# A two-helix minibinder on transcription elongation factor 1 homolog

The binder covers a surface of transcription elongation factor 1 homolog where an acid-rich helix lies beside a stretch of loops, with nonpolar side chains between them. The binder's first helix lies over this nonpolar patch, while its second follows the acidic face. All structures and effects on binding described here come from computation, not experiment.

Target sequence: TPPPPPPHPAMGRRKSKRKPPPKKKVTGTLETQFTCPFCNHEKSCDVKMDRARNTGVISCTVCLEEFQTPITYLSEPVDVYSDWIDACEAANQ

Starting binder: GKEKQIKILKIMITTLRKILPQLIKRLKENADDGDDDDDEQAVIRAKIARIRRKIRRLQAQLKKL

In silico complex, binder last:
């Protein structure tokens, strides 16, 4: 009498899922340049993300306005710009 | 004055409206992966919501001027 096939012989574990490499984030090669709200020059604002110091710095190369804000590993240049907009709004009232 | 504030508000609104489609596109691309997309999607959605809220606030301020 044949023994029941054990579950080991490649039967139940075909593969749970074909997992692609999850390296899609590489396309985030930067929106590091934004429109300065003070001088209205497009792509004049550069964002530097210093993750070793947890600091994001955005600066305009035309009007030389600068803003620095703390960042986390989840932060992106757009978040630094968004914080800058908040600071500008507070100064405008 | 008001003229300077109006220009700054318009620039802020315009710039934020340019950022929104970039985030929406990234949100759609993340939905295709299916791995750890729940956490990343939540982060992107929060960023979109924050920007939309900012635009509404700036537009309201602009109307007052």

Each mutant is made from, and compared with, the working design, the best binder so far. Changed positions always belong to the binder.

## 1. Positions 16 and 22

The changes are L to M at position 16, which rests against target Y81 and I85, and Q to R at position 22, which hydrogen-bonds to target E31. Predicted affinity is lower, and the starting design stays. M16 trades Y81 for target S82, and R22 meets target L30 without the hydrogen bond. Either loss could be responsible.

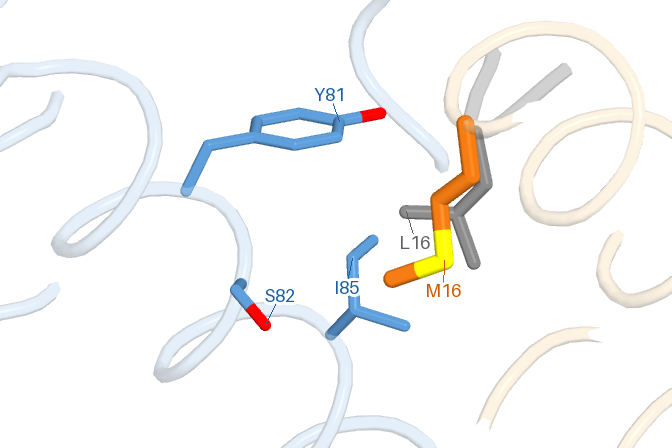
L to M at position 16 near target Y81, S82 and I85, with the old side chain gray, the new orange and the target blue. In every panel, a dashed line is a polar contact in that particular model; the text counts only contacts that most of the models share.

## 2. Positions 8 and 9

This mutant has I to M at position 8, which grazes target P37, and L to Y at position 9, which has no lasting contact. Predicted affinity is higher, and both changes are kept. M8 settles against target P37 and F38, while Y9 brushes target E89 and N92. Together they probably extend the covered surface.

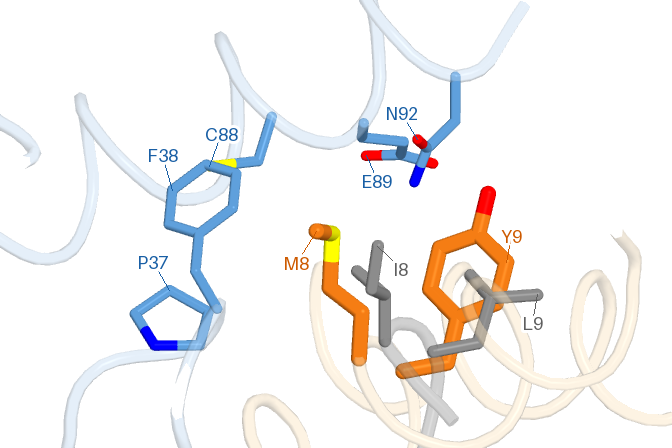
I to M at position 8 and L to Y at position 9, with target P37, F38, E89 and N92.

## 3. Positions 30 and 57

N to K at position 30, off the interface, accompanies R to K at position 57, which forms salt bridges with target D86 and E89. Predicted affinity is about the same, so neither is kept. K57 holds only E89, but a new bridge from binder R50 to target D79 may compensate.

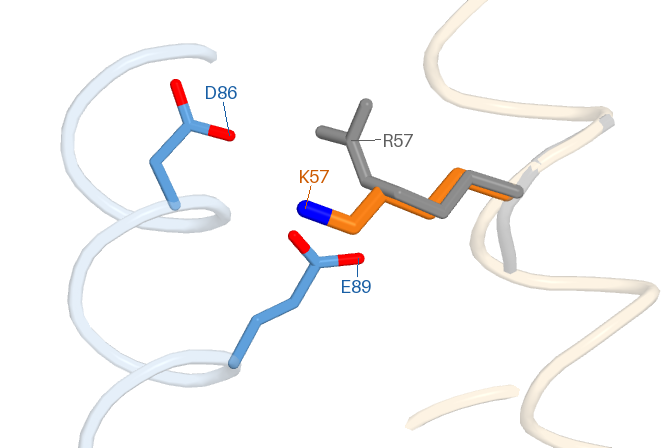
R to K at position 57, with target D86 and E89.

## 4. Positions 33 and 40

D to E at position 33 lengthens an acid paired with target K25, and E to D at position 40 shortens one with no partner. With predicted affinity essentially unchanged, the working design stands. E33 pairs with target K23 instead, apparently an even exchange.

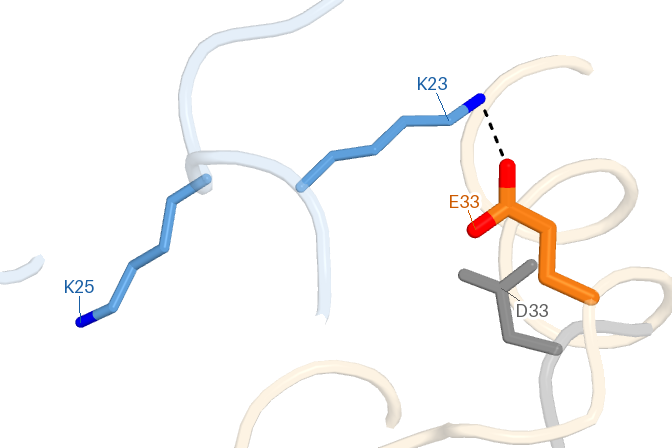
D to E at position 33, with target K23 and K25.

## 5. Positions 39 and 47

D to E at position 39, clear of the target, joins K to R at position 47, which bonds to target D79 and the L74 backbone. Predicted affinity holds level, and neither is adopted. R47 preserves both bonds, suggesting that either basic residue serves in this setting.

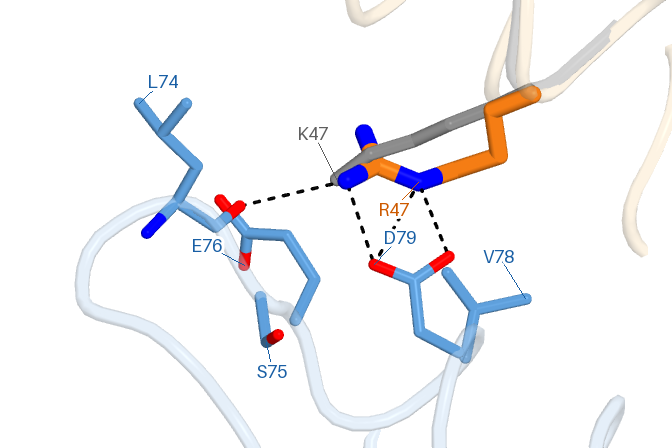
K to R at position 47, with target L74, E76, V78 and D79.

## 6. Positions 23, 29, 47 and 50

L to V at position 23 and E to D at position 29 alter residues touching target L30 and, faintly, V26. K to I at position 47 and R to P at position 50 replace the partners of target L74, D79, D83 and D86. The mutant has lower predicted affinity and is dropped. The binder shifts, with I47 and P50 out of contact. Lost salt bridges and a helix-disrupting proline are both plausible causes.

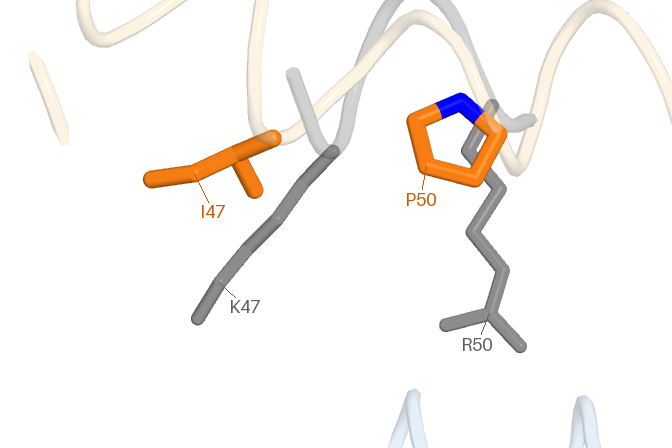
K to I at position 47 and R to P at position 50, with the old binder overlaid on the new pose.

## 7. Positions 18 and 61

K to R at position 18, which lacks a steady partner, comes with Q to H at position 61, which skims target E89. The pair gives higher predicted affinity and enters the working design. R18 lies against target E31 and H61 hydrogen-bonds to E89, so either helix may contribute.

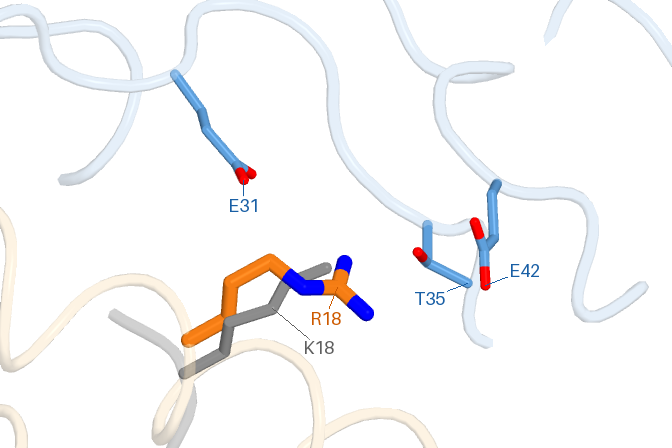
K to R at position 18, with target E31, T35 and E42.

## 8. Positions 23, 50, 51 and 57

L to F at position 23 and I to V at position 51 alter contacts with target L30 and, marginally, V78 and S82. R to L at position 50 and R to W at position 57 replace the partners of target D83, D86 and E89. Predicted affinity is far lower, and none is kept. W57 still touches E89, but neither it nor L50 can form a salt bridge, which likely outweighs the added packing of F23 against V78.

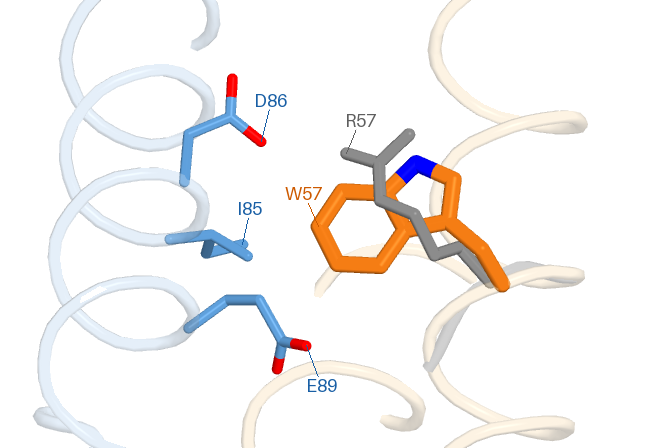
R to W at position 57, with target I85, D86 and E89.

## 9. Positions 9, 11, 40 and 54

Y to L at position 9 and I to T at position 11 affect contacts with target N92 and with T35, P37 and N40, respectively. E to I at position 40 lies off the interface, while K to M at position 54 replaces a partner of target S82 and D86. Predicted affinity hardly moves, and the working design remains. T11 hydrogen-bonds to N40 and M54 reaches target I85, perhaps offsetting the bonds lost to N92 and D86.

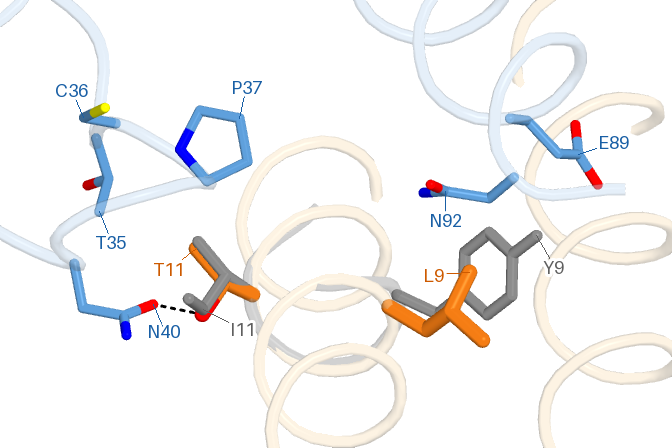
I to T at position 11 and Y to L at position 9, with target T35, P37, N40 and N92.

## 10. Positions 40, 47, 54 and 58

E to Q at position 40, which has no partner, accompanies K to N at position 47, which holds target L74, E76 and D79. K to R at position 54 and L to H at position 58 alter contacts with target S82, D86, I85 and E89. Much lower predicted affinity rules this mutant out. The binder moves, and although R54 gains salt bridges, N47 retains only E76. That loss, or polar H58 against nonpolar I85, may explain the drop.

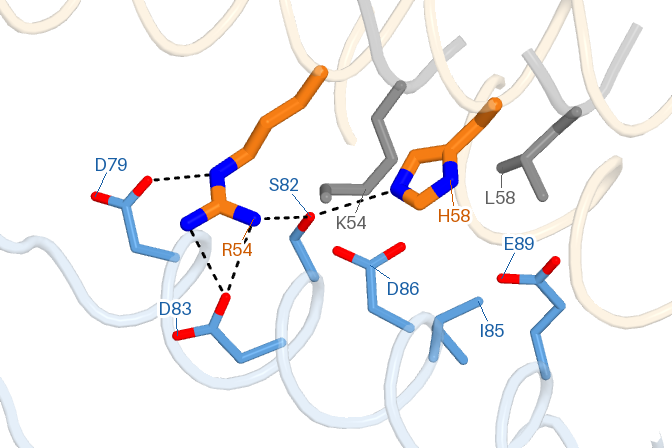
K to R at position 54 and L to H at position 58, with target D79, S82, D83, I85 and D86.

## 11. Positions 47 and 54

K to M at position 47 and K to I at position 54 remove charges paired with target E76, D79 and D86. Predicted affinity is similar, and the lysines stay. M47 lies along E76 and D79, and I54 against target S82, so packing can apparently stand in for these salt bridges.

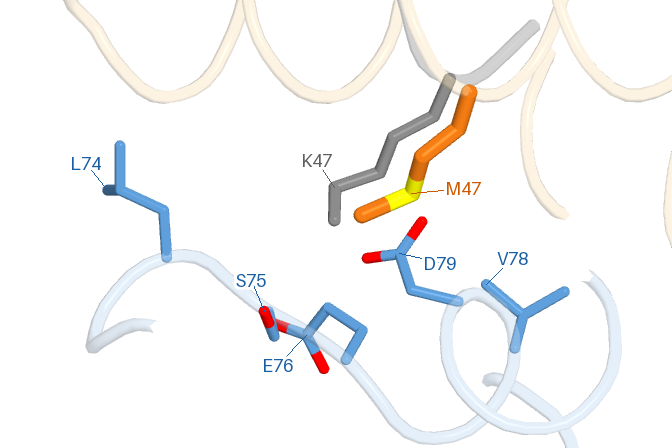
K to M at position 47, with target L74, E76 and D79.

## 12. Positions 7, 11, 39 and 54

K to R at position 7 and D to E at position 39 alter residues without steady contacts. They join I to T at position 11, beside target T35, P37 and N40, and K to M at position 54, beside target S82 and D86. Predicted affinity comes out higher, and all four are carried forward. R7 and T11 both engage N40, M54 reaches target I85, and E39 grazes target Y73. Unlike mutant 9, this one adds R7 and E39 and retains Y9 and E40, any of which might make the difference.

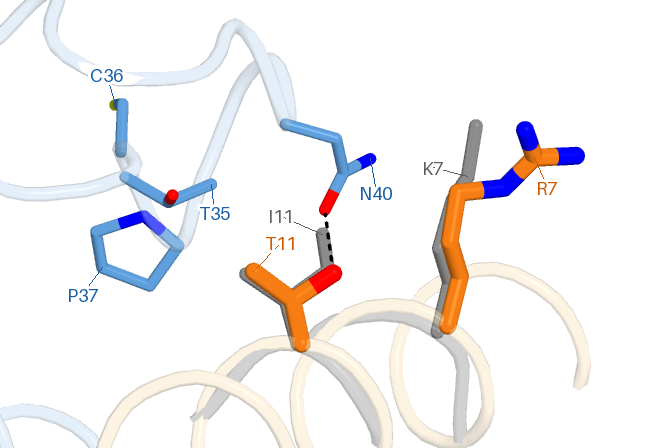
I to T at position 11 and K to R at position 7, with target T35, P37 and N40.

## 13. Positions 12 and 43

The changes are M to Y at position 12, nestled among target P37, I85 and C88, and V to M at position 43, against target L74. Predicted affinity is far lower, so both are discarded. M43 keeps its contact, but Y12 loses C88 and binder M8 leaves target P37 and F38. The rigid ring probably fits this space poorly.

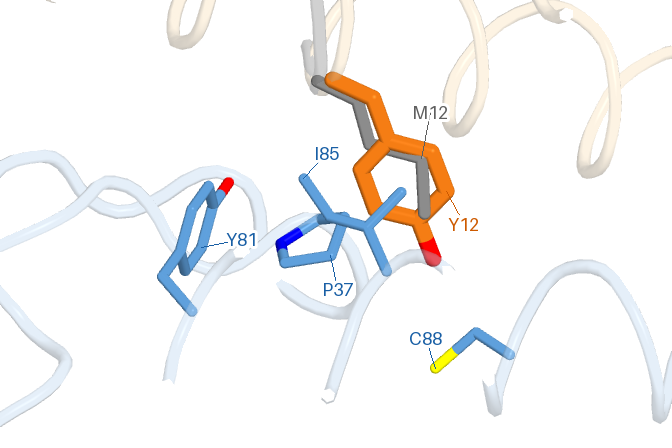
M to Y at position 12, with target P37, Y81, I85 and C88.

## 14. Positions 5 and 47

Q to R at position 5, against target N92, is paired with K to R at position 47, bonded to target L74, E76 and D79. The result is lower predicted affinity, and neither is kept. R5 still touches N92, but binder Y9 no longer does, and R47 lacks the E76 salt bridge. Since R47 is tolerated in mutant 5, competition for N92 is a plausible cause.

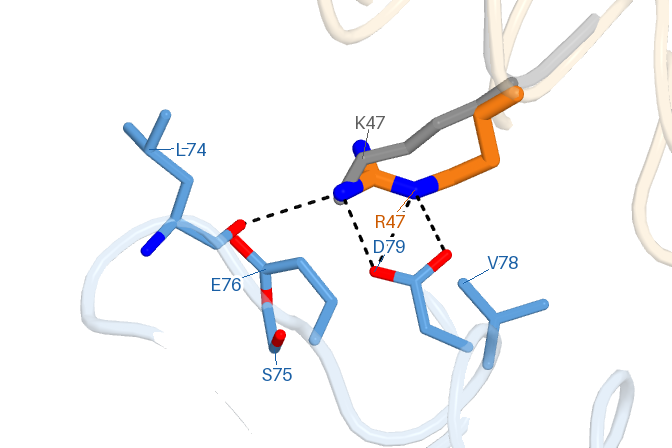
K to R at position 47, with target L74, E76, V78 and D79.

## 15. Positions 12, 16, 22 and 57

M to I at position 12 and L to V at position 16 alter the packing against target P37, I85 and C88. Q to R at position 22 and R to A at position 57 replace partners of target L30, E31, D86 and E89. Predicted affinity ends up far lower, and the working design stands. I12 misses C88, V16 trades I85 for target Y81, and A57 forms no salt bridges. R22 gains a bridge to E31 as binder R18 loses one, probably offering little compensation.

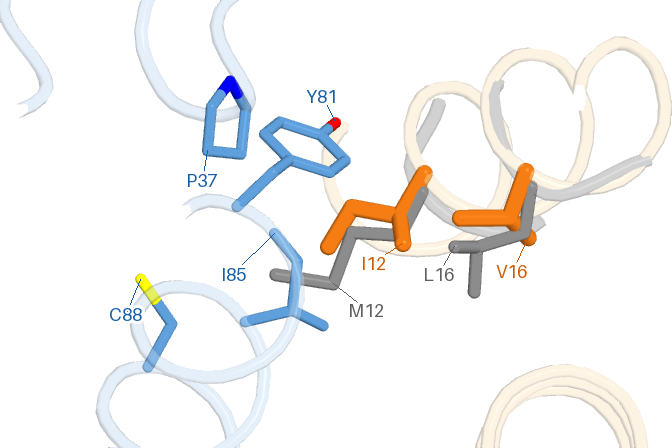
M to I at position 12 and L to V at position 16, with target P37, Y81, I85 and C88.

## 16. Positions 15 and 47

T to A at position 15, against target Y81, accompanies K to R at position 47, bonded to target L74, E76 and D79. Lower predicted affinity leaves the working design as it is. A15 still meets Y81, though presumably with less surface, and R47 again lacks the E76 bridge. Either could contribute.

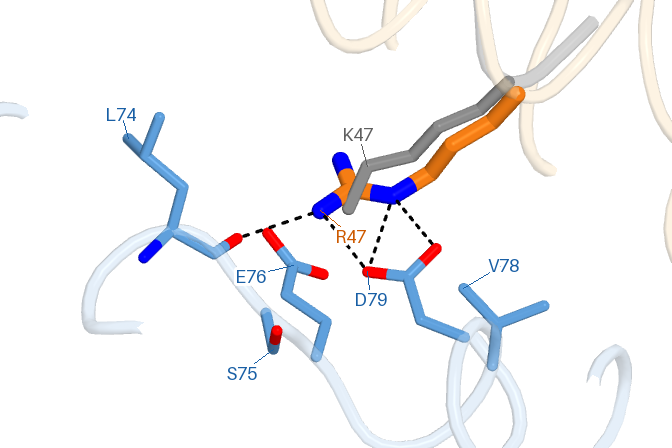
K to R at position 47, with target L74, E76 and D79.

## 17. Positions 9 and 32

Y to L at position 9, hydrogen-bonded to target N92, comes with D to A at position 32, off the interface. Predicted affinity is lower, and both are set aside. L9 makes no lasting contact and binder H61 releases target E89, suggesting that this end of the interface loosens.

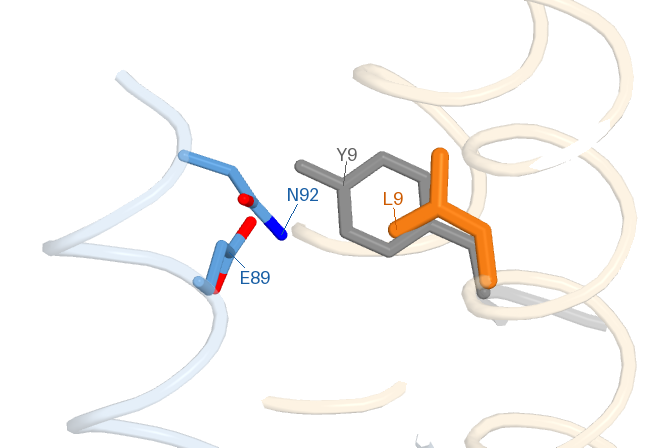
Y to L at position 9, with target E89 and N92.

## 18. Positions 16, 23, 35 and 50

L to A at position 16 and L to F at position 23 alter contacts with target I85 and L30. D to L at position 35 lies in a loop clear of the target, and R to H at position 50 replaces a partner of target S82, D83 and D86. This mutant is much lower in predicted affinity and is not kept. A16 loses contact, F23 moves to target V78, and H50 makes only a hydrogen bond to D86. Lost packing and charge pairing may both matter.

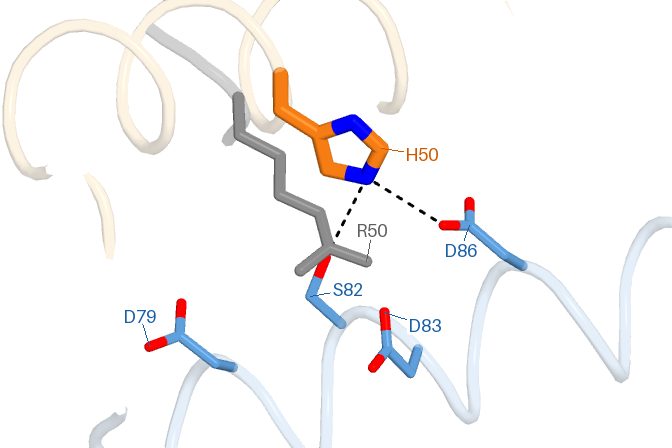
R to H at position 50, with target D79, S82, D83 and D86.

## What the target wants from a binder

The best design is mutant 12, which also carries the changes from mutants 2 and 7. Its modelled interface is confident, and its predicted affinity is far higher than that of the starting binder.

Final binder: GKEKQIRMYKTMITTLRRILPQLIKRLKENADDGDDDDEEQAVIRAKIARIRRMIRRLQAHLKKL

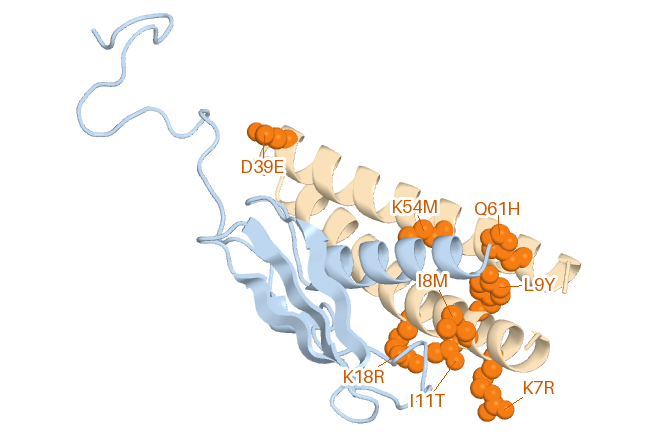
The final complex, with the target pale blue, the binder pale orange and the changed side chains as orange spheres.

On the first helix, the predictions favor flexible nonpolar side chains, M8, M12 and L16, over target P37, F38, I85 and C88, with binder T15 against target Y81. Binder I19 covers target F34 and V78 but is never varied. Around this core they favor polar groups: Y9 at target N92, R7 and T11 at target N40, and R18 and Q22 at target E31.

On the second helix, they favor positive charge at positions 50 and 57, facing target D83, D86 and E89, with H61 as a further hydrogen-bonding partner. Position 47 appears to need a long side chain more than a charge, and position 54 accepts methionine against target I85.

The predictions disfavor mutants with a ring or branched residue at position 12, smaller residues at 15 or 16, or loss of the charge at 50 or 57. Because every mutant combines changes, these preferences for individual positions remain inferences.